# Side-chain replacements in a minibinder against FMN reductase

The target is FMN reductase from Alkalihalobacillus.

Target sequence: MLHIVIISGSPYKSSRLNGLITYAQQFYARQGVKAEVLHVTDIPAEALIQAQFNHEKVKEFNKKVDKADLVIVASQVYKASFTGVLKTYLDLLPQDGLKDKSVLPFVIGGSLAHLLMVDYSLKPVLSALGAKWIAKGLYTVESDVNWDDSKELVLTKQAKERIDRTLTEFIK

Starting minibinder sequence: GPKRRLRRRIEEAVLDADPENRRAYNLVYLAFEQADAADPDGDDVDLDDIEARITAIGESRGYSDEEIAKSKRYLRELAQ

The predicted pose of the binder on its target:
């Protein structure tokens, strides 16, 4: 059974990023594939900021990542990089914590100006954590992600096609 | 128009690029956006101007001559 974990580095639950993550969960569910979301903000801030490696919630997250075959690492672009929230959790993974995992960088940004953060900021950290294979990454521009009057996620046609193709290719 | 069509092709190329080509496509995007900002109401594409901006931005950001040439080649291919 394929086990997918999505690590959300969003500093708040009501974000376009988390909307896309829910979309990805539903996309996989329609194909009979379960993806479990780990929201970094569910770990107490003190545990993250003070690097409490032995905190119960940190151990719980690390156990779920360890059991995963595929890991999606999701973040907004903050300051030409990924979020500090995400980094505080990634710092608490054990050495080689992504060993034997296939990893998908999953990023949303305000424009394409900082797209290279995928390659020069996020991927180096994932590689240092031992990731077996790192997909080229999925970058989405915020203007392509909206909500309709019923609070349902609406993607532009081009973004939806790219996201669907990327999610499909990731589990092959 | 021609500018809108080129913008769309550049954006899709950047988003779909393999990692080894992403740096060169991103330079094209940055140069195009700078040129568009300088003439936002214009509908025409001035490829010589965009190429000059590729050179200027690339040099200021430490791109090699080979990378700058690659970006100019990509611009011309996308503009066809």
């Amino acid at each position: 059974m394929l086990h997918i974990v999505i690590i959300s580095g969003s500093p708040y639950k009501s974000s376009r990023l988390n909307g896309l993550i829910t979309y990805a969960q539903q996309f996989y569910a329609r194909q009979g594939v379960k993806a479990e979301v780990l929201h970094v903000t569910d770990i107490p801030a003190e545990a993250l900021i003070q690097a409490q490696f032995n905190h119960e919630k940190v151990k719980e997250f690390n156990k779920k990542v360890d059991k995963a075959d595929l890991v999606i690492v999701a973040s907004q672009v903050y300051k030409a990089s990924f979020t500090g929230v995400l980094k505080t959790y990634l710092d608490l993974l054990p050495q080689d914590g992504l060993k034997d995992k296939s990893v998908l960088p999953f990023v949303i940004g305000g424009s394409l100006a900082h797209l290279l953060m995928v390659d020069y900021s996020l991927k180096p950290v994932l590689s240092a954590l031992g990731a077996k294979w790192i997909a080229k990454g999925l970058y989405t521009v915020e203007s392509d992600v909206n909500w309709d009057d019923s609070k349902e996620l609406v993607l532009t046609k081009q973004a939806k096609e790219r996201i669907d193709r990327t999610l499909t290719e990731f589990i092959k | 128009g021609p500018k809108r069509r080129l913008r769309r092709r550049i954006e899709e190329a950047v988003l779909d690029a393999d990692p080894e080509n992403r740096r060169a496509y991103n330079l094209v995007y940055l140069a195009f956006e700078q040129a568009d900002a300088a003439d936002p109401d214009g509908d025409d594409v001035d490829l010589d101007d965009i190429e000059a901006r590729i050179t200027a931005i690339g040099e200021s950001r430490g791109y090699s001559d080979e990378e700058i040439a690659k970006s100019k080649r990509y611009l011309r291919e996308l503009a066809q």

All structures and binding effects described here are predicted by computation, and none has been measured in a laboratory.

## Glu11→Gln + Asp16→Asn + Tyr29→Ser

This triple mutant is predicted to weaken binding greatly relative to the parent, the best design so far, which here is the starting sequence. In the parent, binder residues Glu11 (helix 1) and Tyr29 (helix 2) both rest against the target's Leu112. The binder's Asp16, at the end of helix 1, forms salt bridges with target Arg162 and Arg165 and a backbone hydrogen bond to target Lys136.

The mutant has no reliably modelled position on the target. It gives up two negative charges and an aromatic ring, and any of these losses could contribute.

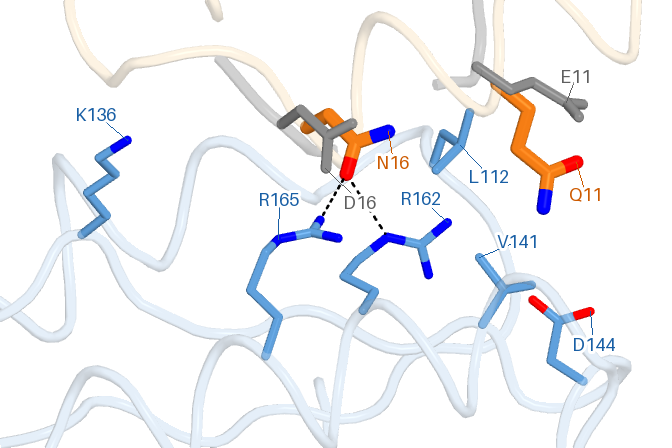
Asp16→Asn and Glu11→Gln near target Leu112, Lys136, Arg162 and Arg165, with old side chains in gray, new ones in orange and target residues in blue. In every panel, a dashed line is a polar contact in that particular model; a bond that most other predictions lack is treated as absent in the text.

## Leu15→Ile + Ala17→Val + Asp18→Glu

The calculation disfavors this combination. The binder's Leu15, in helix 1, lies against target Leu112, Tyr139 and Arg162, and isoleucine keeps the first and last but loses Tyr139. In the binder's following loop, Val17 only grazes target Lys136, as alanine did, while Glu18 loses the faint contact that aspartate had there. Binder Tyr29 picks up target Ala113.

Isoleucine and valine branch close to the backbone and may fit less comfortably around the end of a helix, but neither replacement is isolated here.

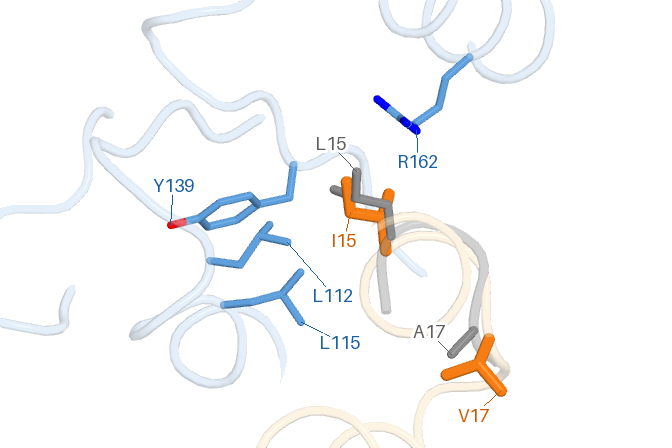
Leu15→Ile and Ala17→Val with target Leu112, Leu115, Tyr139 and Arg162.

## Glu12→Arg + Asp16→Ser + Asp18→His

This mutant is expected to be a much weaker binder, and its placement on the target is uncertain. In the parent, Glu12 of helix 1 pairs with target Arg162, Asp16 pairs with target Arg162 and Arg165, and Asp18 brushes target Lys136. The replacements remove all three acids and add a positive charge. A poor electrostatic match to this basic patch is a reasonable inference.

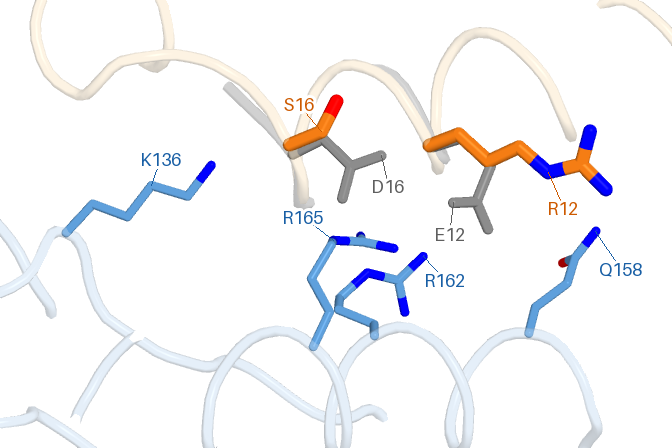
Asp16→Ser and Glu12→Arg, with the mutant laid onto the parent's pose, beside target Lys136, Gln158, Arg162 and Arg165.

## Glu12→Met + Arg22→Lys + Arg23→Ala

Together these replacements are strongly disfavored by the calculation, which finds no dependable arrangement for the complex. The parent's Arg22, in helix 2, lies against target Leu115 and Asp119, forms a salt bridge with Asp119 and hydrogen-bonds to the backbone of target Lys136, despite the like charge of target Lys123 nearby. Its neighbor Arg23 only skims target Leu116 and Tyr120.

Lysine keeps the charge at binder position 22 but offers fewer hydrogen-bond donors, and Met12 cannot form a salt bridge with target Arg162. Their shares in the loss cannot be separated from that of Ala23.

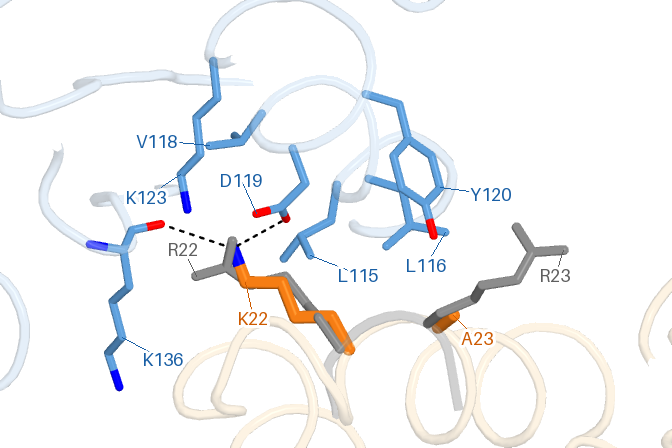
Arg22→Lys and Arg23→Ala with target Leu115, Leu116, Asp119, Tyr120 and Lys136.

## Arg23→Gln

Predicted binding is essentially unchanged. Where the binder's arginine made only glancing contacts, glutamine settles against target Leu116 and hydrogen-bonds to target Tyr120. The position apparently needs no positive charge, and a new hydrogen bond need not bring a net gain, since polar groups give up water to form it. The parent is kept.

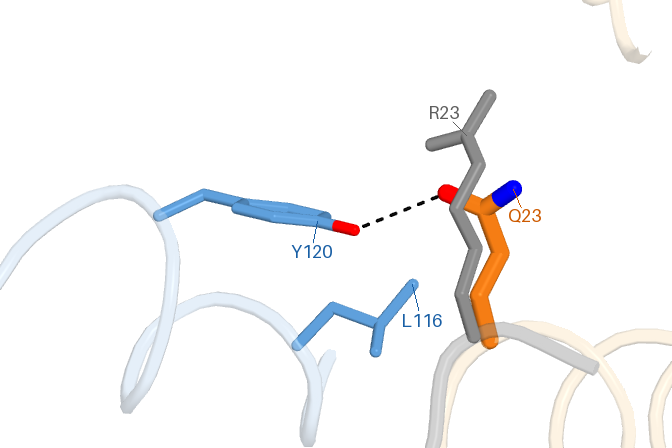
Arg23→Gln beside target Leu116 and Tyr120.

## Leu15→Tyr

The calculation has no clear preference between this mutant and the parent, which stays. Binder Tyr15 still contacts target Leu112 and Arg162 but loses target Tyr139. Elsewhere in the binder, Tyr29 gains contact with target Ala113, and Asp16 loses its salt bridge to target Arg162.

The site thus seems to accept a ring. The result also suggests that losing target Tyr139 is not enough to explain the earlier mutant containing Ile15.

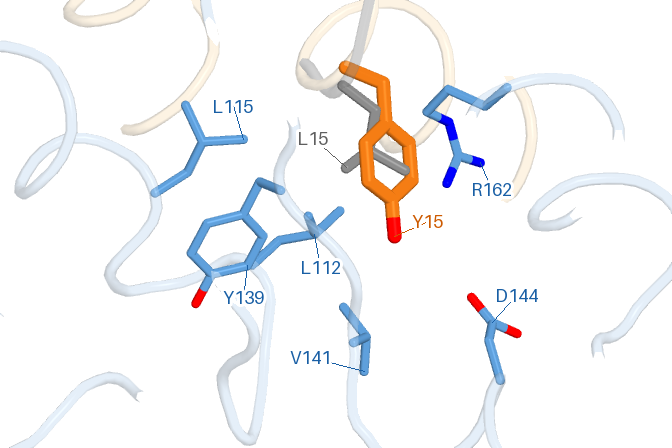
Leu15→Tyr with target Leu112, Leu115, Tyr139 and Arg162.

## Asp18→Glu

Made alone, this replacement is predicted to strengthen binding. Aspartate in the binder's loop hardly reaches target Lys136, whereas glutamate forms a salt bridge with it. The extra methylene probably brings the same charge within range.

Glu18 made no such bridge in the disfavored mutant with Ile15 and Val17, a reminder that a side chain's effect can depend on its neighbors. This mutant becomes the parent.

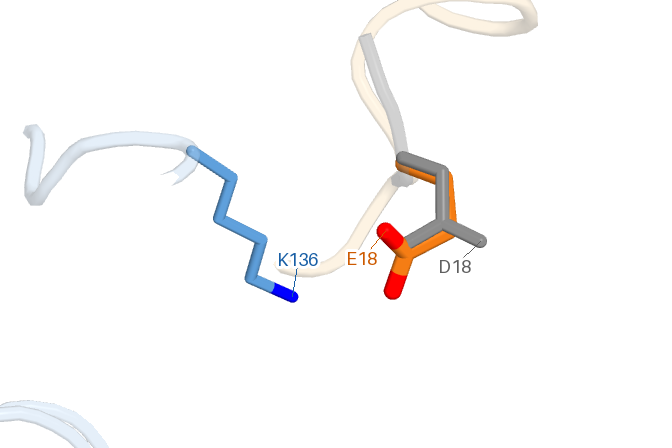
Asp18→Glu next to target Lys136.

## Val14→Leu

The Leu14 mutant is expected to be a stronger binder. Both valine and leucine at this helix 1 position contact target Leu112 and Leu115, so the partners alone do not explain the gain. Leucine generally suits a helix better than valine and may fit this nonpolar surface differently, though both ideas are conjecture. The parent now carries Leu14 and Glu18.

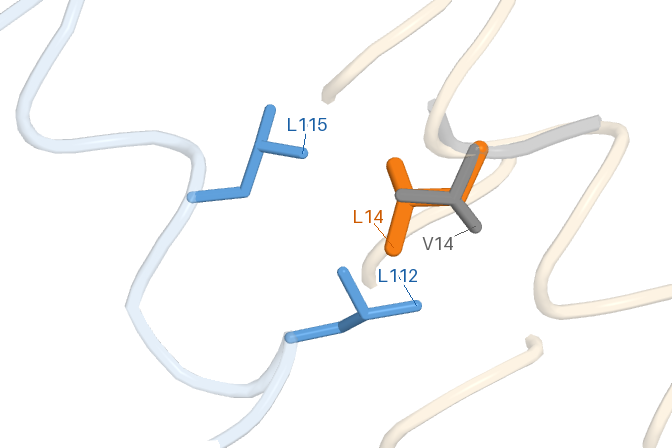
Val14→Leu against target Leu112 and Leu115.

## Glu12→Asp + Asp16→Leu + Ala17→Gly

A large weakening of binding is predicted for this mutant. In the current parent, Glu12 only brushes target Gln158, and Asp12 has no lasting contact. Binder Leu16 keeps the backbone hydrogen bond to target Lys136 and leans on target Arg162, but the salt bridges to target Arg162 and Arg165 are gone. Binder Gly17 grazes target Lys136 as alanine did, and binder Arg23 loses the contact it now makes with target Tyr120.

Leaving two arginines without their acidic partner is the likeliest cost, although glycine may also loosen the loop.

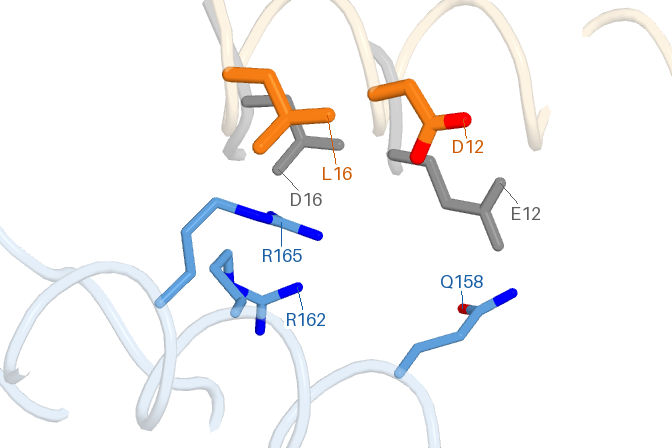
Asp16→Leu and Glu12→Asp with target Gln158, Arg162 and Arg165.

## Tyr29→Phe

This replacement leaves predicted binding about where it was. Either ring on the binder's helix 2 lies against target Leu112 and Ala113. The hydroxyl therefore seems dispensable on this nonpolar patch. The parent retains tyrosine.

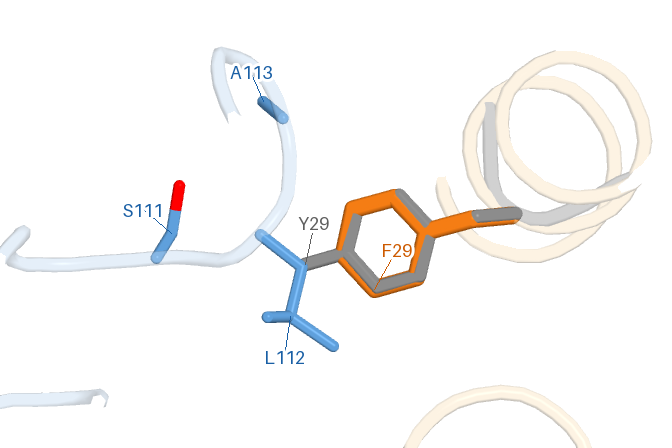
Tyr29→Phe beside target Ser111, Leu112 and Ala113.

## Pro19→Asp

The calculation heavily disfavors this mutant. The binder's Pro19 begins helix 2 and rests against target Lys136. Aspartate keeps that contact and gains a salt bridge to target Lys123, but it also sits close to the negative charge of target Asp119. Binder Arg22 gains contact with target Leu116, while binder Arg23 loses both Leu116 and Tyr120 of the target.

Charge repulsion, the loss of proline's rigidity or both may outweigh the new salt bridge.

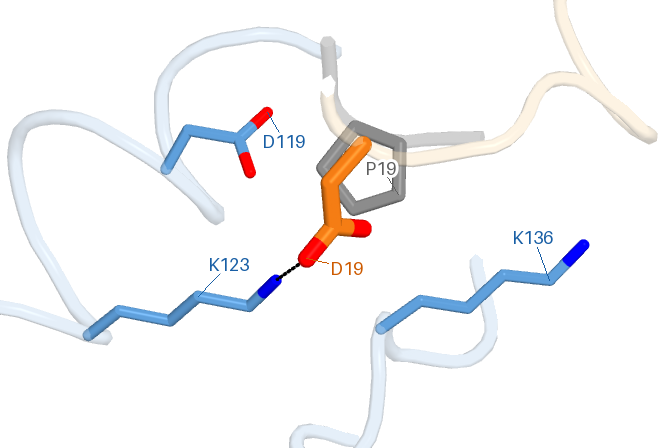
Pro19→Asp among target Asp119, Lys123 and Lys136.

## Tyr74→Phe

Binding is expected to stay much the same. Binder position 74 is in helix 4, and neither ring makes a persistent contact with the target. Removing a hydroxyl away from the interface seems to matter little, and the replacement is not carried forward.

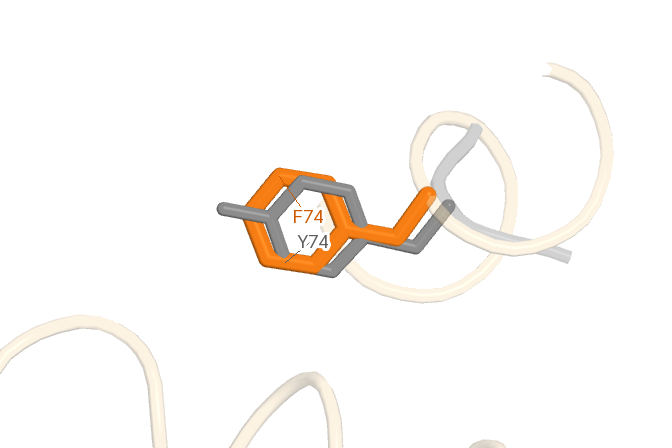
Tyr74→Phe, with no target residue close enough to be drawn.

## Arg22→Lys

On its own, this replacement is predicted to weaken binding sharply. Binder Lys22 preserves the packing against target Leu115 and Asp119 and the salt bridge to Asp119, and it remains near target Lys123. What disappears is the hydrogen bond to the backbone of target Lys136, along with binder Pro19's contact with that residue.

Charge alone is apparently insufficient. Arginine's broad guanidinium group can engage a carboxylate and a backbone carbonyl at once, which probably anchors helix 2. This replacement may also account for much of the loss in the earlier mutant containing Lys22.

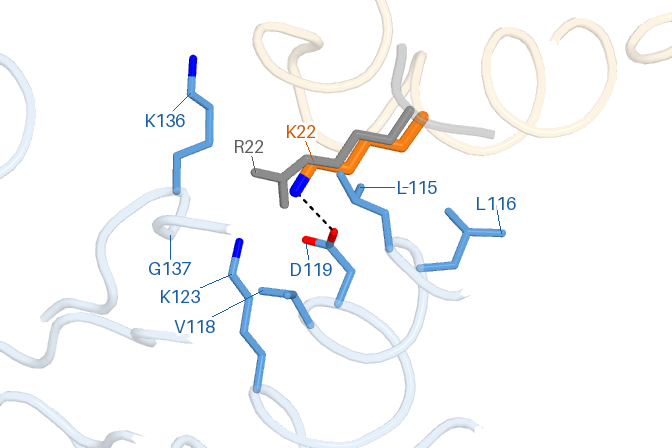
Arg22→Lys with target Leu115, Asp119, Lys123, Lys136 and Gly137.

## Glu12→Asp

The calculation rates this mutant about level with the parent. The binder's glutamate only skims target Gln158, whereas aspartate hydrogen-bonds to it and forms a salt bridge with target Arg162. These added contacts yield no clear gain, perhaps because binder Asp16 already pairs with that arginine. Glu12 remains in the parent.

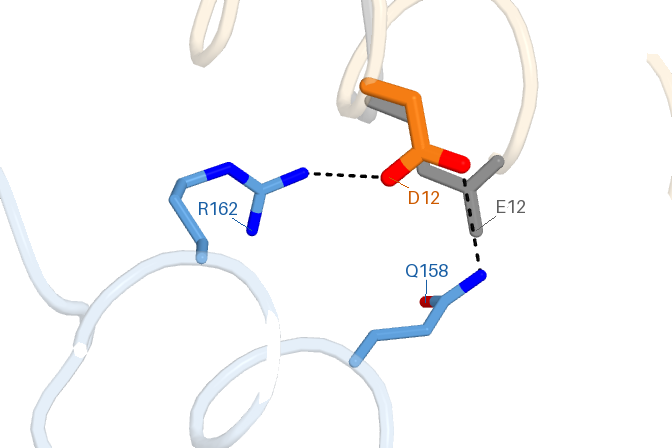
Glu12→Asp near target Gln158 and Arg162.

## Leu14→Gly

Little change in binding is predicted, so the parent keeps leucine. Binder Gly14 scarcely reaches target Leu112 and Leu115, and binder Glu11 loses its contact with Leu112. However, three other binder residues gain contacts: Leu15 with target Val141, Arg22 through a hydrogen bond to the backbone of target Gly137, and Tyr29 with target Ser111.

The binder may settle differently and so offset the lost packing. Since leucine is favored over valine yet is level with glycine, side-chain size alone cannot explain this position.

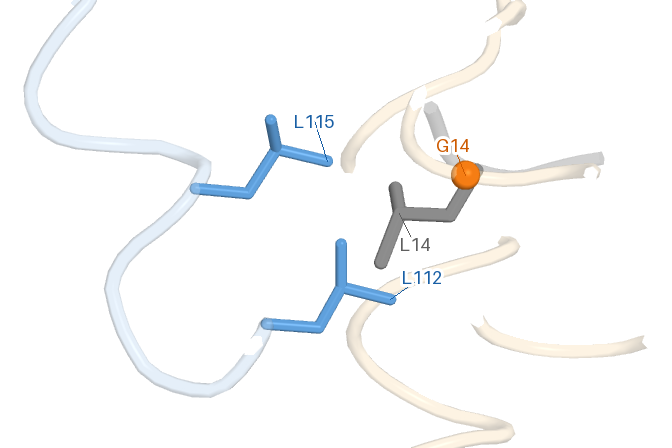
Leu14→Gly beside target Leu112 and Leu115.

## Glu11→Lys + Asp16→Arg + Arg22→Lys

This mutant is expected to be a far weaker binder, and no trustworthy bound structure emerges. Binder Lys11 replaces an acid that touched target Leu112, and binder Arg16 puts a positive charge where aspartate paired with target Arg162 and Arg165. Repulsion is plausible, but Arg22→Lys is strongly disfavored by itself, so the cost of the two charge reversals is unknown.

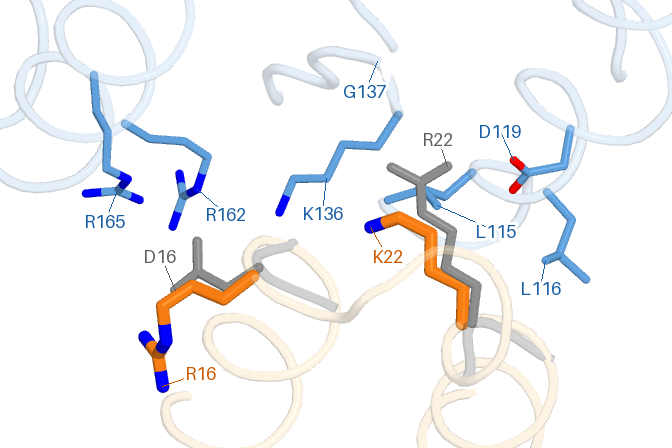
Arg22→Lys and Asp16→Arg, with the mutant laid onto the parent's pose, near target Asp119, Lys136, Arg162 and Arg165.

## Glu12→Asp + Asn26→Thr + Tyr29→Phe

This combination is favored by the calculation and becomes the parent. Binder Asp12 trades glutamate's slight contact with target Gln158 for a salt bridge to target Arg162. In the binder's helix 2, Thr26 lies against target Leu116, as asparagine did, and Phe29 keeps the contacts with target Leu112 and Ala113.

Threonine's methyl group may suit a leucine better than asparagine's amide does. The other two replacements each make little difference alone, but Thr26 is never tested separately, so the gain may depend on the combination.

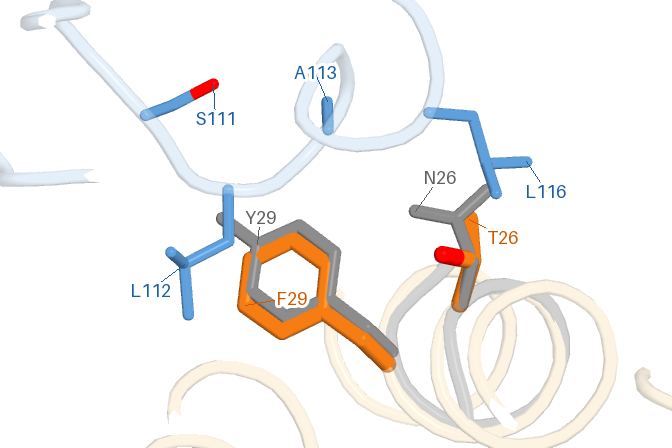
Tyr29→Phe and Asn26→Thr with target Ser111, Leu112, Ala113 and Leu116.

## The best design

The best design carries Glu12→Asp + Val14→Leu + Asp18→Glu + Asn26→Thr + Tyr29→Phe. It is predicted to bind much more strongly than the starting design, and its interface is modelled with confidence.

Final sequence: GPKRRLRRRIEDALLDAEPENRRAYTLVFLAFEQADAADPDGDDVDLDDIEARITAIGESRGYSDEEIAKSKRYLRELAQ

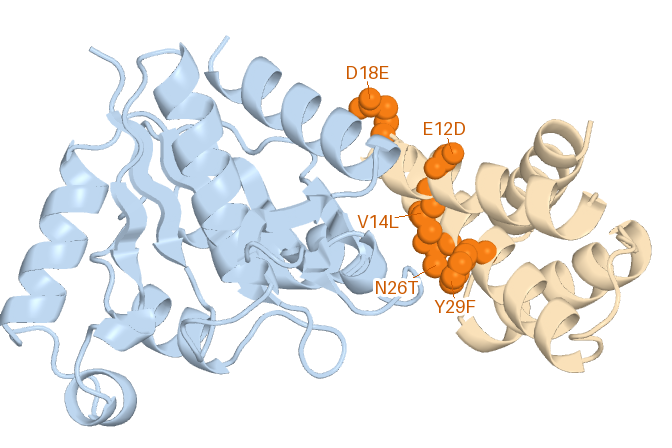
The whole final complex, with the target in pale blue, the binder in pale orange and the side chains that differ from the start as orange spheres.

## What this target wants from a binder

The predictions favor nonpolar cover for the target's Leu112, Ala113, Leu115 and Leu116. Binder Leu14, Leu15, Thr26, Phe29 and Leu30 provide it, with added packing from Glu11 and Arg23. There is some latitude: the binder tolerates glycine at 14, tyrosine at 15, glutamine at 23 and either phenylalanine or tyrosine at 29.

They also favor acids facing the target's basic patch. Binder Glu18 reaches target Lys136, binder position 12 takes aspartate or glutamate near target Arg162, and binder Asp16 engages both Arg162 and Arg165. Every mutant lacking Asp16 is strongly disfavored, although each contains other replacements too.

The clearest preferences are at the start of the binder's helix 2. Pro19 rests on target Lys136, and Arg22 links target Asp119 to the backbone of target Lys136 and Gly137. The predictions argue against lysine at binder position 22, against aspartate at 19 beside the target's Asp119, and against stripping acids from the face that meets the target's arginines.